Client: Which surface of the target, a Methanobacteriaceae 4Fe-4S ferredoxin, does this antibody Fv cover?

Target: MKCENVIRNVIETECEDYYLGMVDLSRVENSIIEKYGSLIDEYPRAISIGITLPYMIPDELSRTKKQPYDVTNCQLKSITSHLSRLIEQEGYQALAMPKARKMNDASDISFHEVVAHLADLGEIEKNLLVTPEVGSKVNWGTILTNAPI

Starting design: VH: DVQLQESGPSLVKPSQTLSLTCSVTGDSITRNQWSWIRKFPGNRLEYMGFVSHDGRIFYNPSLKSRISITRDTSKNQYYLDLNSVTTEDTATYYCANDDTGYWGQGTLVTVSA VL: DIVLTQSPATLSVTPGNSVSLSCRASQSVKFFLHWYQQKSHESPRLLIKYADDLESGIPSRFSGSGSGTDFTLSINSVETEDFGMYFCQQTFTQPMTFGGGTKLEIK

Folding the sequences together gives this model.
């Protein structure tokens, strides 16, 4: 089992403004989560990580047409990979959920945003997850695990 | 958009080192995961290894004693060195971005006396 | 290494008909299975990522299904531009591996 402080230390190597939450998905009923039922049976708990998006990109940084999501996607991949390795070193299983995974229903809200909502990190408004501090300007990632949290 | 281009010699003699360069435009190699993949005659694909956004390296164990992957972030390039080649290393070599699924056009390298 | 076995090796089809291509993994790769198309003299093109997630710009006649060890790429109403090689790739366990490919050819 990982303690919250170890998780925060890993995130803080990549960014300063972030959200962290944890939720046991086996205890919730939600149509988007239920689509992954067999996966949740194996990995019932989730670590939700949100990295705040920069609200402005200077013109010299944007001349390559890079989006804030590209930068924060790389940060999320690094963080979730590192945490997954630490969870596995403790003898548990971990699965870093990919950013490309999409839901098949009519909702535009992602699996990652639903998990963040269930972890009490924000509210769903008009198919977006909205936080009190920065609204919808957050890039969300998820680790599924069988580790106790 | 992101483009990857392989460059290097098309003919290498046995026992020499095969050296290739991947030049990346439209993205920084300090983001995502960048790999080398080769396609043998007969359409068999082999994942050779990668360099990660932070410089971490993975080599396929089948090649571990012979392969080296390096990068130069100032040139936005990463490199493949494959030592002690034989005719069995004749293949089309691709560089690729593992996160986006974009591949270069590939370069055929023939290993022949 | 995880072995990906693609079948059939060659699939002949008349344009307008539908086909299914199989990829079977020697052990579970969960949903970390991707599909590429490679036409003659072109680089591989990602079609489907994570078993069923259609890549942007890929026609909706392509779809993927499966999880664990058994995966299917489906092409509904094959078009002449679809002929070529199709490869599956797993990214769950290092080293990442590819299937041997299925050649889709005109009947």
């Amino acid at each position: 089992m990982k303690c919250e402080n170890v998780i925060r230390n890993v995130i803080e190597t990549e960014c300063e403004d972030y959200y962290l939450g944890m939720v046991d998905l086996s205890r919730v009923e939600n149509s988007i989560i239920e689509k992954y039922g067999s996966l949740i049976d194996e990995y019932p708990r989730a670590i939700s990580i949100g990295i705040t998006l920069p609200y402005m990109i200077p013109d010299e940084l944007s001349r390559t047409k890079k989006q804030p999501y590209d930068v924060t996607n790389c940060q999320l991949k690094s963080i979730t990979s590192h945490l997954s390795r630490l969870i596995e070193q403790e003898g548990y299983q971990a699965l870093a959920m990919p950013k490309a995974r999409k839901m098949n229903d009519a909702s535009d809200i992602s699996f990652h945003e639903v998990v963040a909502h269930l972890a009490d990190l924000g509210e769903i408004e008009k198919n977006l997850l909205v936080t009190p501090e920065v609204g919808s300007k957050v890039n969300w990632g998820t680790i599924l695990t069988n580790a106790p949290i | 958009d992101v483009q990857l281009q392989e460059s290097g010699p098309s003919l290498v003699k046995p026992s020499q080192t095969l050296s290739l360069t991947c030049s990346v435009t439209g993205d920084s190699i300090t983001r995502n995961q960048w790999s080398w993949i080769r396609k043998f005659p007969g359409n068999r694909l082999e994942y050779m290894g990668f360099v990660s956004h932070d410089g971490r390296i993975f080599y396929n164990p089948s090649l571990k004693s012979r392969i080296s992957i390096t990068r130069d972030t100032s040139k936005n390039q990463y490199y493949l060195d494959l030592n002690s080649v034989t005719t069995e290393d004749t293949a089309t070599y691709y560089c690729a971005n593992d996160d986006t699924g974009y591949w270069g056009q590939g370069t055929l390298v023939t290993v022949s006396a | 290494d995880i072995v990906l076995t693609q079948s059939p090796a060659t699939l002949s089809v008349t344009p307008g008909n539908s086909v299914s291509l199989s990829c079977r993994a020697s052990q579970s790769v969960k949903f970390f299975l991707h599909w590429y198309q490679q036409k003659s003299h072109e680089s591989p093109r990602l079609l489907i990522k994570y078993a069923d997630d259609l890549e942007s710009g890929i026609p909706s006649r392509f779809s993927g299904s499966g999880s664990g060890t058994d995966f299917t790429l489906s092409i509904n109403s094959v078009e002449t531009e679809d002929f070529g090689m199709y490869f599956c790739q797993q990214t769950f366990t290092q080293p990442m591996t590819f299937g041997g490919g299925t050649k889709l050819e005109i009947k």

Consultant: A patch of helices and loops, with hydrophobic L39, C74, L95, M97 and P98 among charged E42, K66 and K77. Numbering is sequential along each chain; H: and L: mark the antibody's heavy and light chains, and target residues are unprefixed. All structures and effects here are model predictions, untested by experiment.

Client: Take H:H53D/L:F31L. The histidine touches C74 and hydrogen-bonds to S78; the phenylalanine rests on L39, M97 and P98. Which way does binding move against the incumbent, our best design so far?

Consultant: Sharply downward, in the prediction. No reliable pose emerges. Both rings probably supply packing, though their effects are inseparable here.

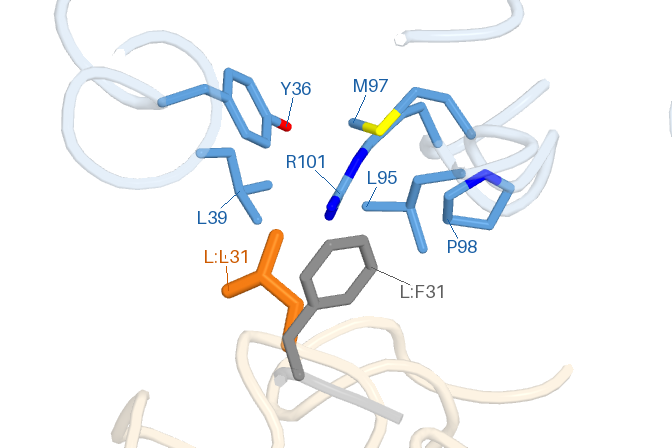
L:F31L near L39, M97 and P98, with the old side chain gray, the new orange and target residues blue. In every panel, a dashed line is a polar contact in that particular model; the text counts only contacts that most of the models share.

Client: L:D53 grazes A100, R101 and K102. Does L:D53G favour binding?

Consultant: It is predicted to disfavour it. Glycine makes no lasting contact. Even a loosely placed acid may help beside these basic residues, or glycine may loosen the loop.

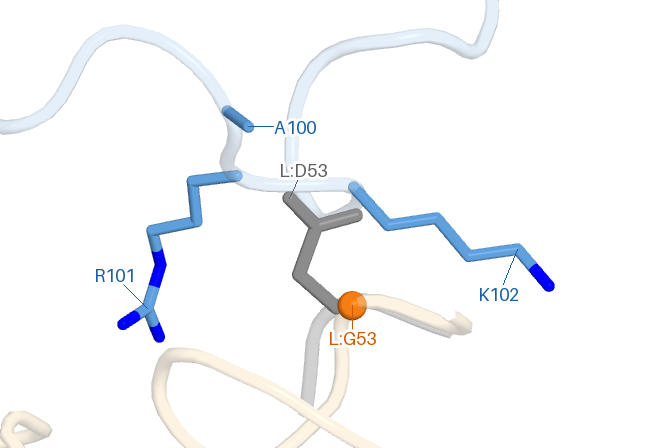
L:D53G beside A100, R101 and K102.

Client: Is binding preserved in H:R31K/L:D52E/L:D53N? H:R31 touches C74 near the like-charged K66; both aspartates skim R101.

Consultant: No, predicted binding falls steeply, and placement becomes uncertain. These conservative mutations remove one negative charge, but no contacts remain to pinpoint the cause.

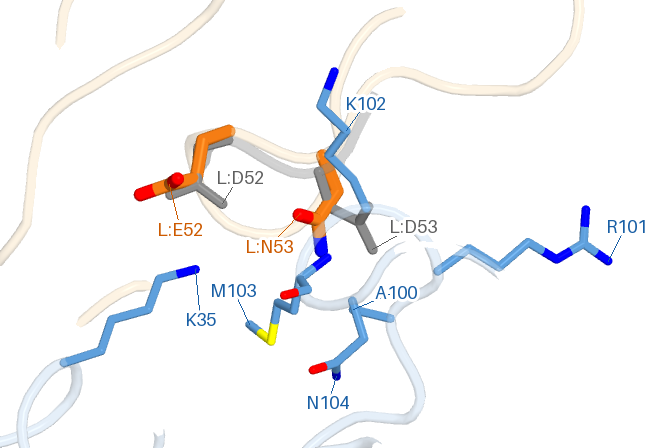
L:D52E/L:D53N near K35, R101 and K102.

Client: And H:R31K/L:F31I/L:D52L, changing the contacts with C74, the L39 patch and R101, respectively?

Consultant: Modelled binding deteriorates greatly. L:I31 keeps the patch and L:L52 reaches K35 and Y36, but the antibody shifts. H:K31 disengages, and heavy-chain packing on K77 and S78 is lost, which may outweigh the light chain's gains.

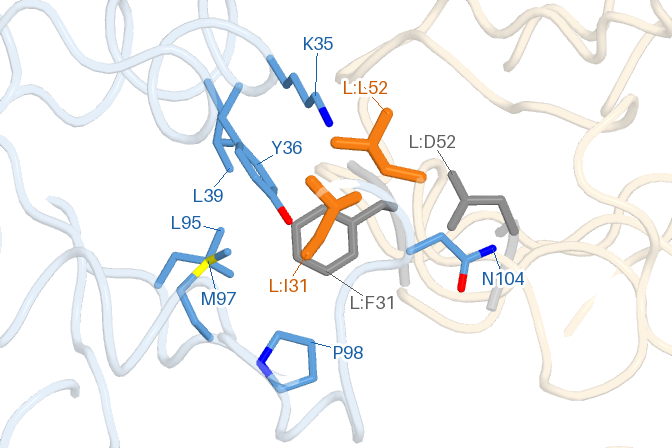
L:F31I/L:D52L among K35, Y36, L39, M97 and P98.

Client: What about H:N32D/H:H53F/L:L54D? H:N32 brushes C74, H:H53 contacts C74 and S78, and L:L54 has no regular partner.

Consultant: The prediction favours it, making it the incumbent. H:D32 forms a salt bridge with K77, H:F53 packs against K77 and S78, and L:D54 makes a backbone hydrogen bond with R101. Acids plausibly suit this basic surface, and a ring can cover lysine's hydrocarbon stem, but credit belongs to the set.

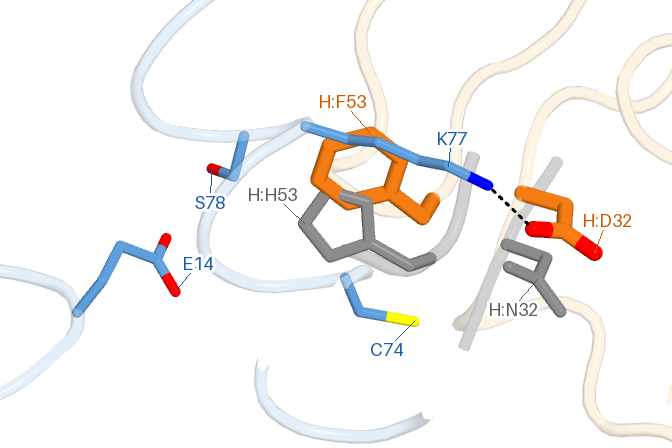
H:N32D/H:H53F beside C74, K77 and S78.

Client: L:F31 now lies on Y36, M97 and P98, and L:F92 on L95. Does binding survive L:F31N/L:F92Y?

Consultant: It is predicted to be much reduced, with no trustworthy pose. Both mutations add polarity against hydrophobic residues, a likely penalty.

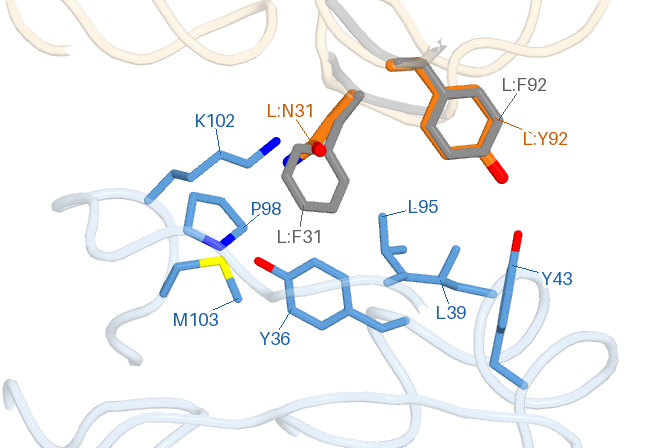
L:F31N/L:F92Y overlaid on the earlier pose, near Y36, L39, L95 and P98.

Client: Which direction for H:R31N/H:F53D/L:D54L? The old residues contact C74, the K77/S78 pair and R101, respectively.

Consultant: Far downward, as computed. H:N31 and L:L54 disengage, H:D53 only grazes S78, and L:D53 loses a salt bridge to R101. Both chains seem to loosen their hold.

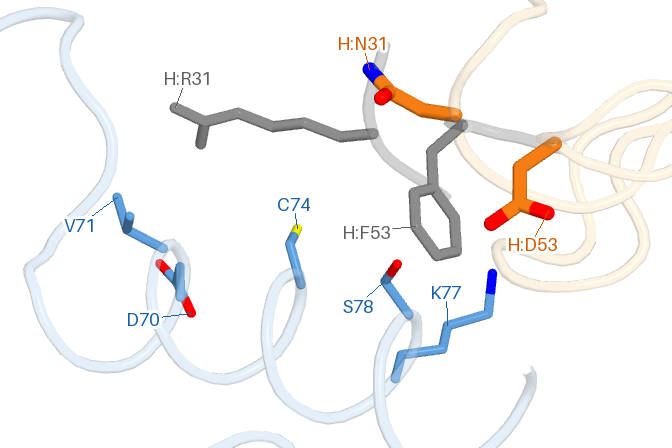
H:R31N/H:F53D near D70, C74, K77 and S78.

Client: L:M96 has no stable target contact. Does L:M96Y help or hinder?

Consultant: Neither appreciably, in the model. Tyrosine also stays out of contact, which probably explains it. The incumbent stands.

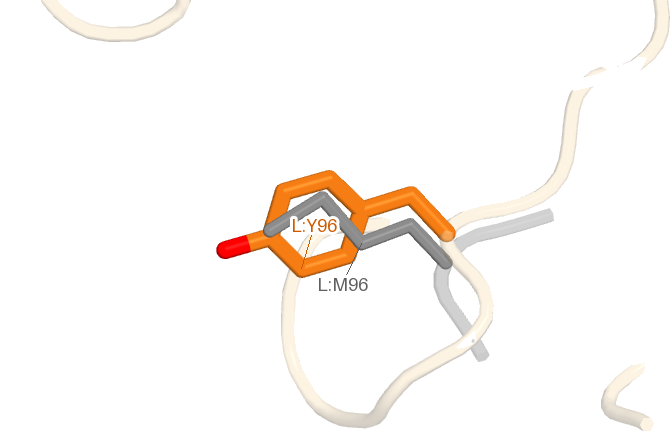
L:M96Y, with no target residue close enough to draw.

Client: Is binding preserved in H:D99S/L:F32W/L:D52N? H:D99 pairs with K77, L:F32 packs on L95 and P98, and L:D52 pairs with K102.

Consultant: No, expected binding drops heavily. The pose moves, all three replacements make only glancing contact, and H:D32 also loses K77. Neutralising the acids removes their salt bridges, and tryptophan may be too bulky.

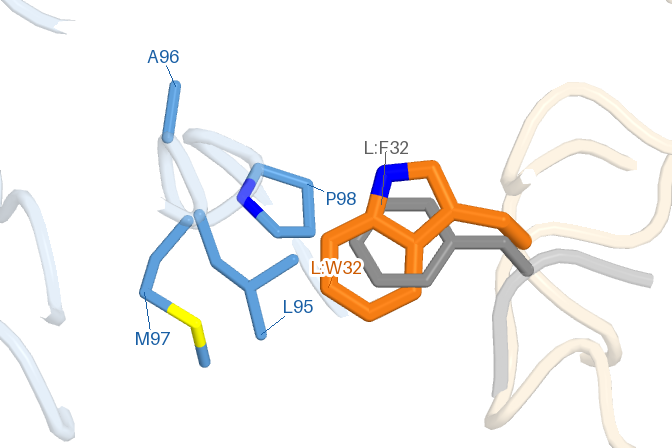
L:F32W beside L95, A96, M97 and P98.

Client: How does H:F53S/L:D53N/L:D54Q move binding? H:F53 covers K77 and S78, while both aspartates engage R101, L:D53 through a salt bridge.

Consultant: Predicted binding deteriorates markedly. H:S53 and L:Q54 find no steady partner; L:N53 touches A100 and hydrogen-bonds to the K102 backbone. That apparently cannot replace the ring and charges.

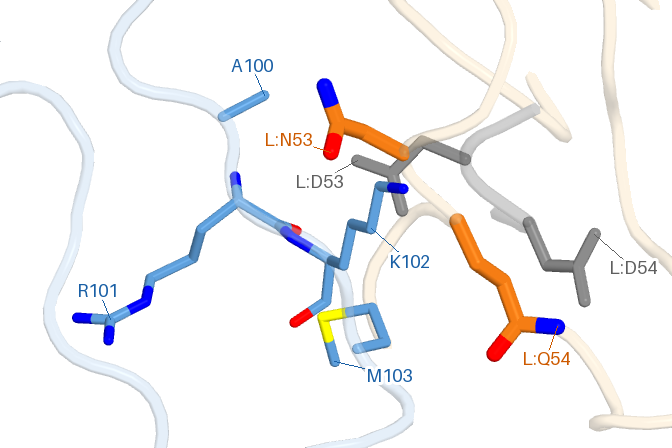
L:D53N/L:D54Q near A100, R101 and K102.

Client: Does H:F53L/L:D53S/L:F92L favour binding? The old residues hold K77 and S78, R101, and L95, in that order.

Consultant: The model strongly disfavours it. H:L53 still packs, on C74 and S78, but L:S53 and L:D54 let go of R101, and L:L92 scarcely reaches L95. Lost charge pairing and smaller side chains could both contribute.

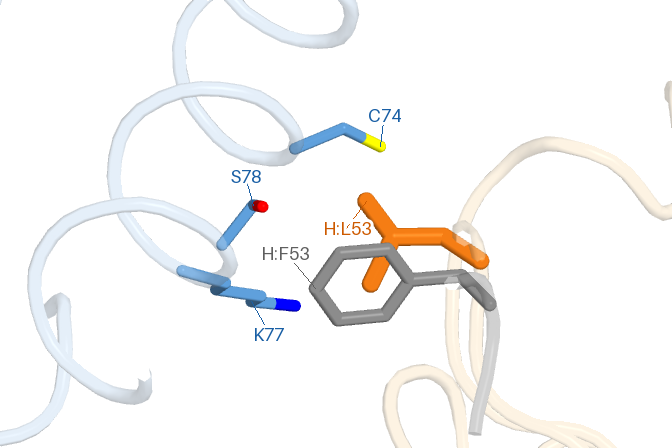
H:F53L beside C74, K77 and S78.

Client: Is binding retained in H:D99W/L:F31D/L:D53E? The aspartates pair with K77 and R101, and L:F31 sits on Y36, M97 and P98.

Consultant: No, it is computed to be far weaker, with no settled placement. Removing a partner of K77 and pushing charge into the hydrophobic patch are both plausible causes.

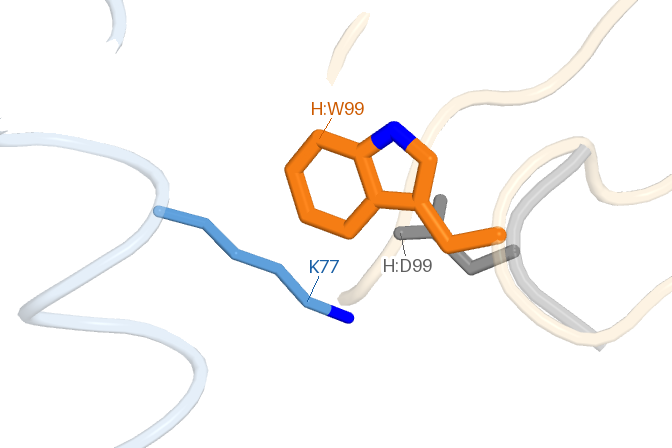
H:D99W overlaid on the earlier pose, beside K77.

Client: Which way for H:R31L/H:I57T? H:R31 touches C74; H:I57 has no consistent contact.

Consultant: Upward: predicted binding improves, and this mutant becomes the incumbent. In a shifted pose, H:L31 packs on K66 and C74, H:F53 gains C74 and L:F31 regains L39, while H:R56 loses its hydrogen bond to S81. Leucine may offer packing without positive charge near K66. H:T57 stays out of contact, but an indirect contribution is possible.

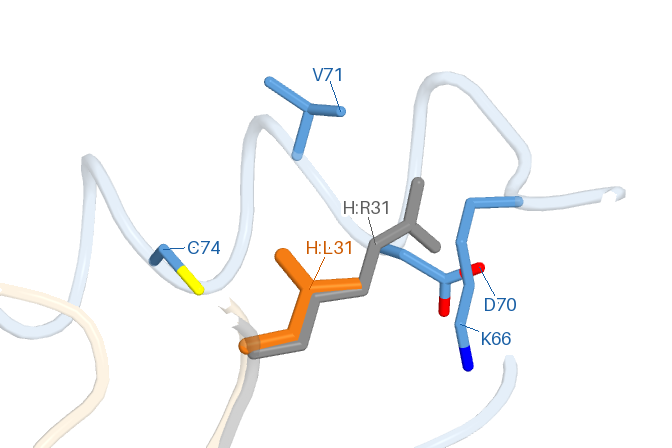
H:R31L near K66, D70, V71 and C74, with the old binder overlaid on the new pose.

Client: H:R56 sits close to R85. Does H:R56S favour binding?

Consultant: It does in the prediction, and becomes the incumbent. Serine makes no persistent contact, so relief of charge repulsion is the likely reason. Meanwhile K66 trades a salt bridge with H:D27 for a hydrogen bond with H:T30.

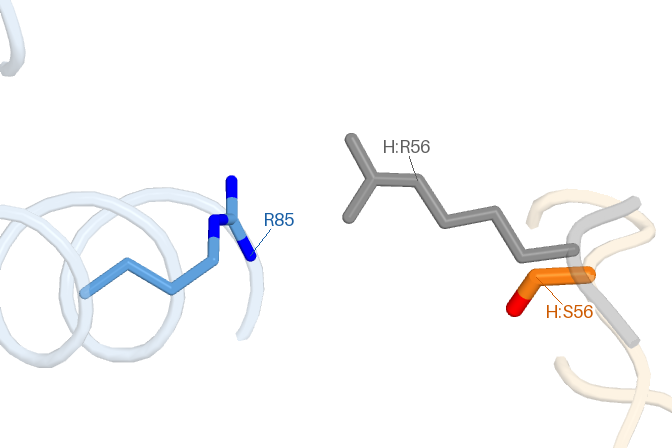
H:R56S beside R85.

Client: Is binding preserved in H:T100R/L:K30R? H:T100 packs against R101 with a backbone hydrogen bond; L:K30 touches L39 and pairs with E42.

Consultant: No, modelled binding is greatly reduced. L:R30 keeps both contacts, but the pose shifts and H:R100 lands near K66, leaving R101. H:T30 loses K66 and L:D52 loses a salt bridge to K35. Repulsion from H:R100 is the likelier cause, though it is not isolated.

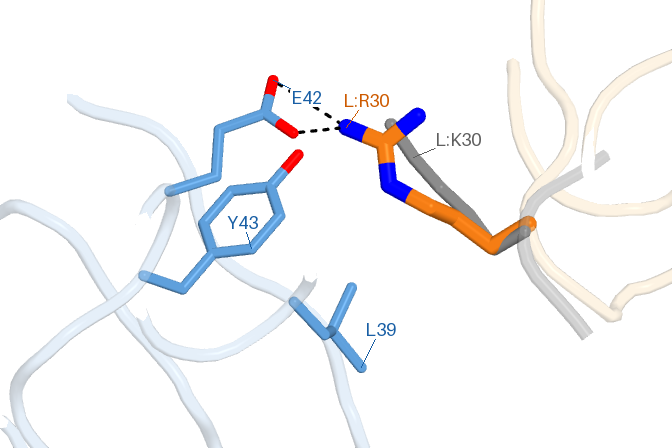
L:K30R beside L39, E42 and Y43.

Client: Which design is best overall?

Consultant: The one carrying H:R31L/H:N32D/H:H53F/H:R56S/H:I57T/L:L54D. It has a confidently modelled interface and is predicted to bind far better than the start.

Final design: VH: DVQLQESGPSLVKPSQTLSLTCSVTGDSITLDQWSWIRKFPGNRLEYMGFVSFDGSTFYNPSLKSRISITRDTSKNQYYLDLNSVTTEDTATYYCANDDTGYWGQGTLVTVSA VL: DIVLTQSPATLSVTPGNSVSLSCRASQSVKFFLHWYQQKSHESPRLLIKYADDDESGIPSRFSGSGSGTDFTLSINSVETEDFGMYFCQQTFTQPMTFGGGTKLEIK

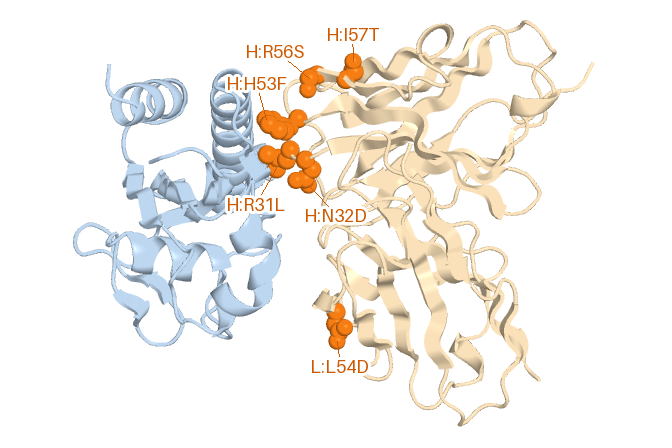
The final complex, with the target pale blue, the binder pale orange and side chains differing from the start as orange spheres.

Client: What does this target want from a binder?

Consultant: The predictions favour hydrophobic packing flanked by complementary charges. Aromatic L:F31, L:F32 and L:Y50 cover the patch formed by Y36, L39, L95, M97 and P98, while nonpolar H:L31 and H:F53 cover C74. Acids meet the basic residues: H:D32 and H:D99 at K77, L:D52 at K35, and L:E55 at R101. L:K30 supplies the positive partner for E42, and H:T30 and H:T100 hydrogen-bond with K66 and R101.

They argue against positive charge near K66 or R85, small polar replacements for the packing rings, and stripping acids from the light-chain loop facing R101. Most of these preferences come from combined mutations; the cases for keeping L:D53 and removing H:R56 rest on single ones.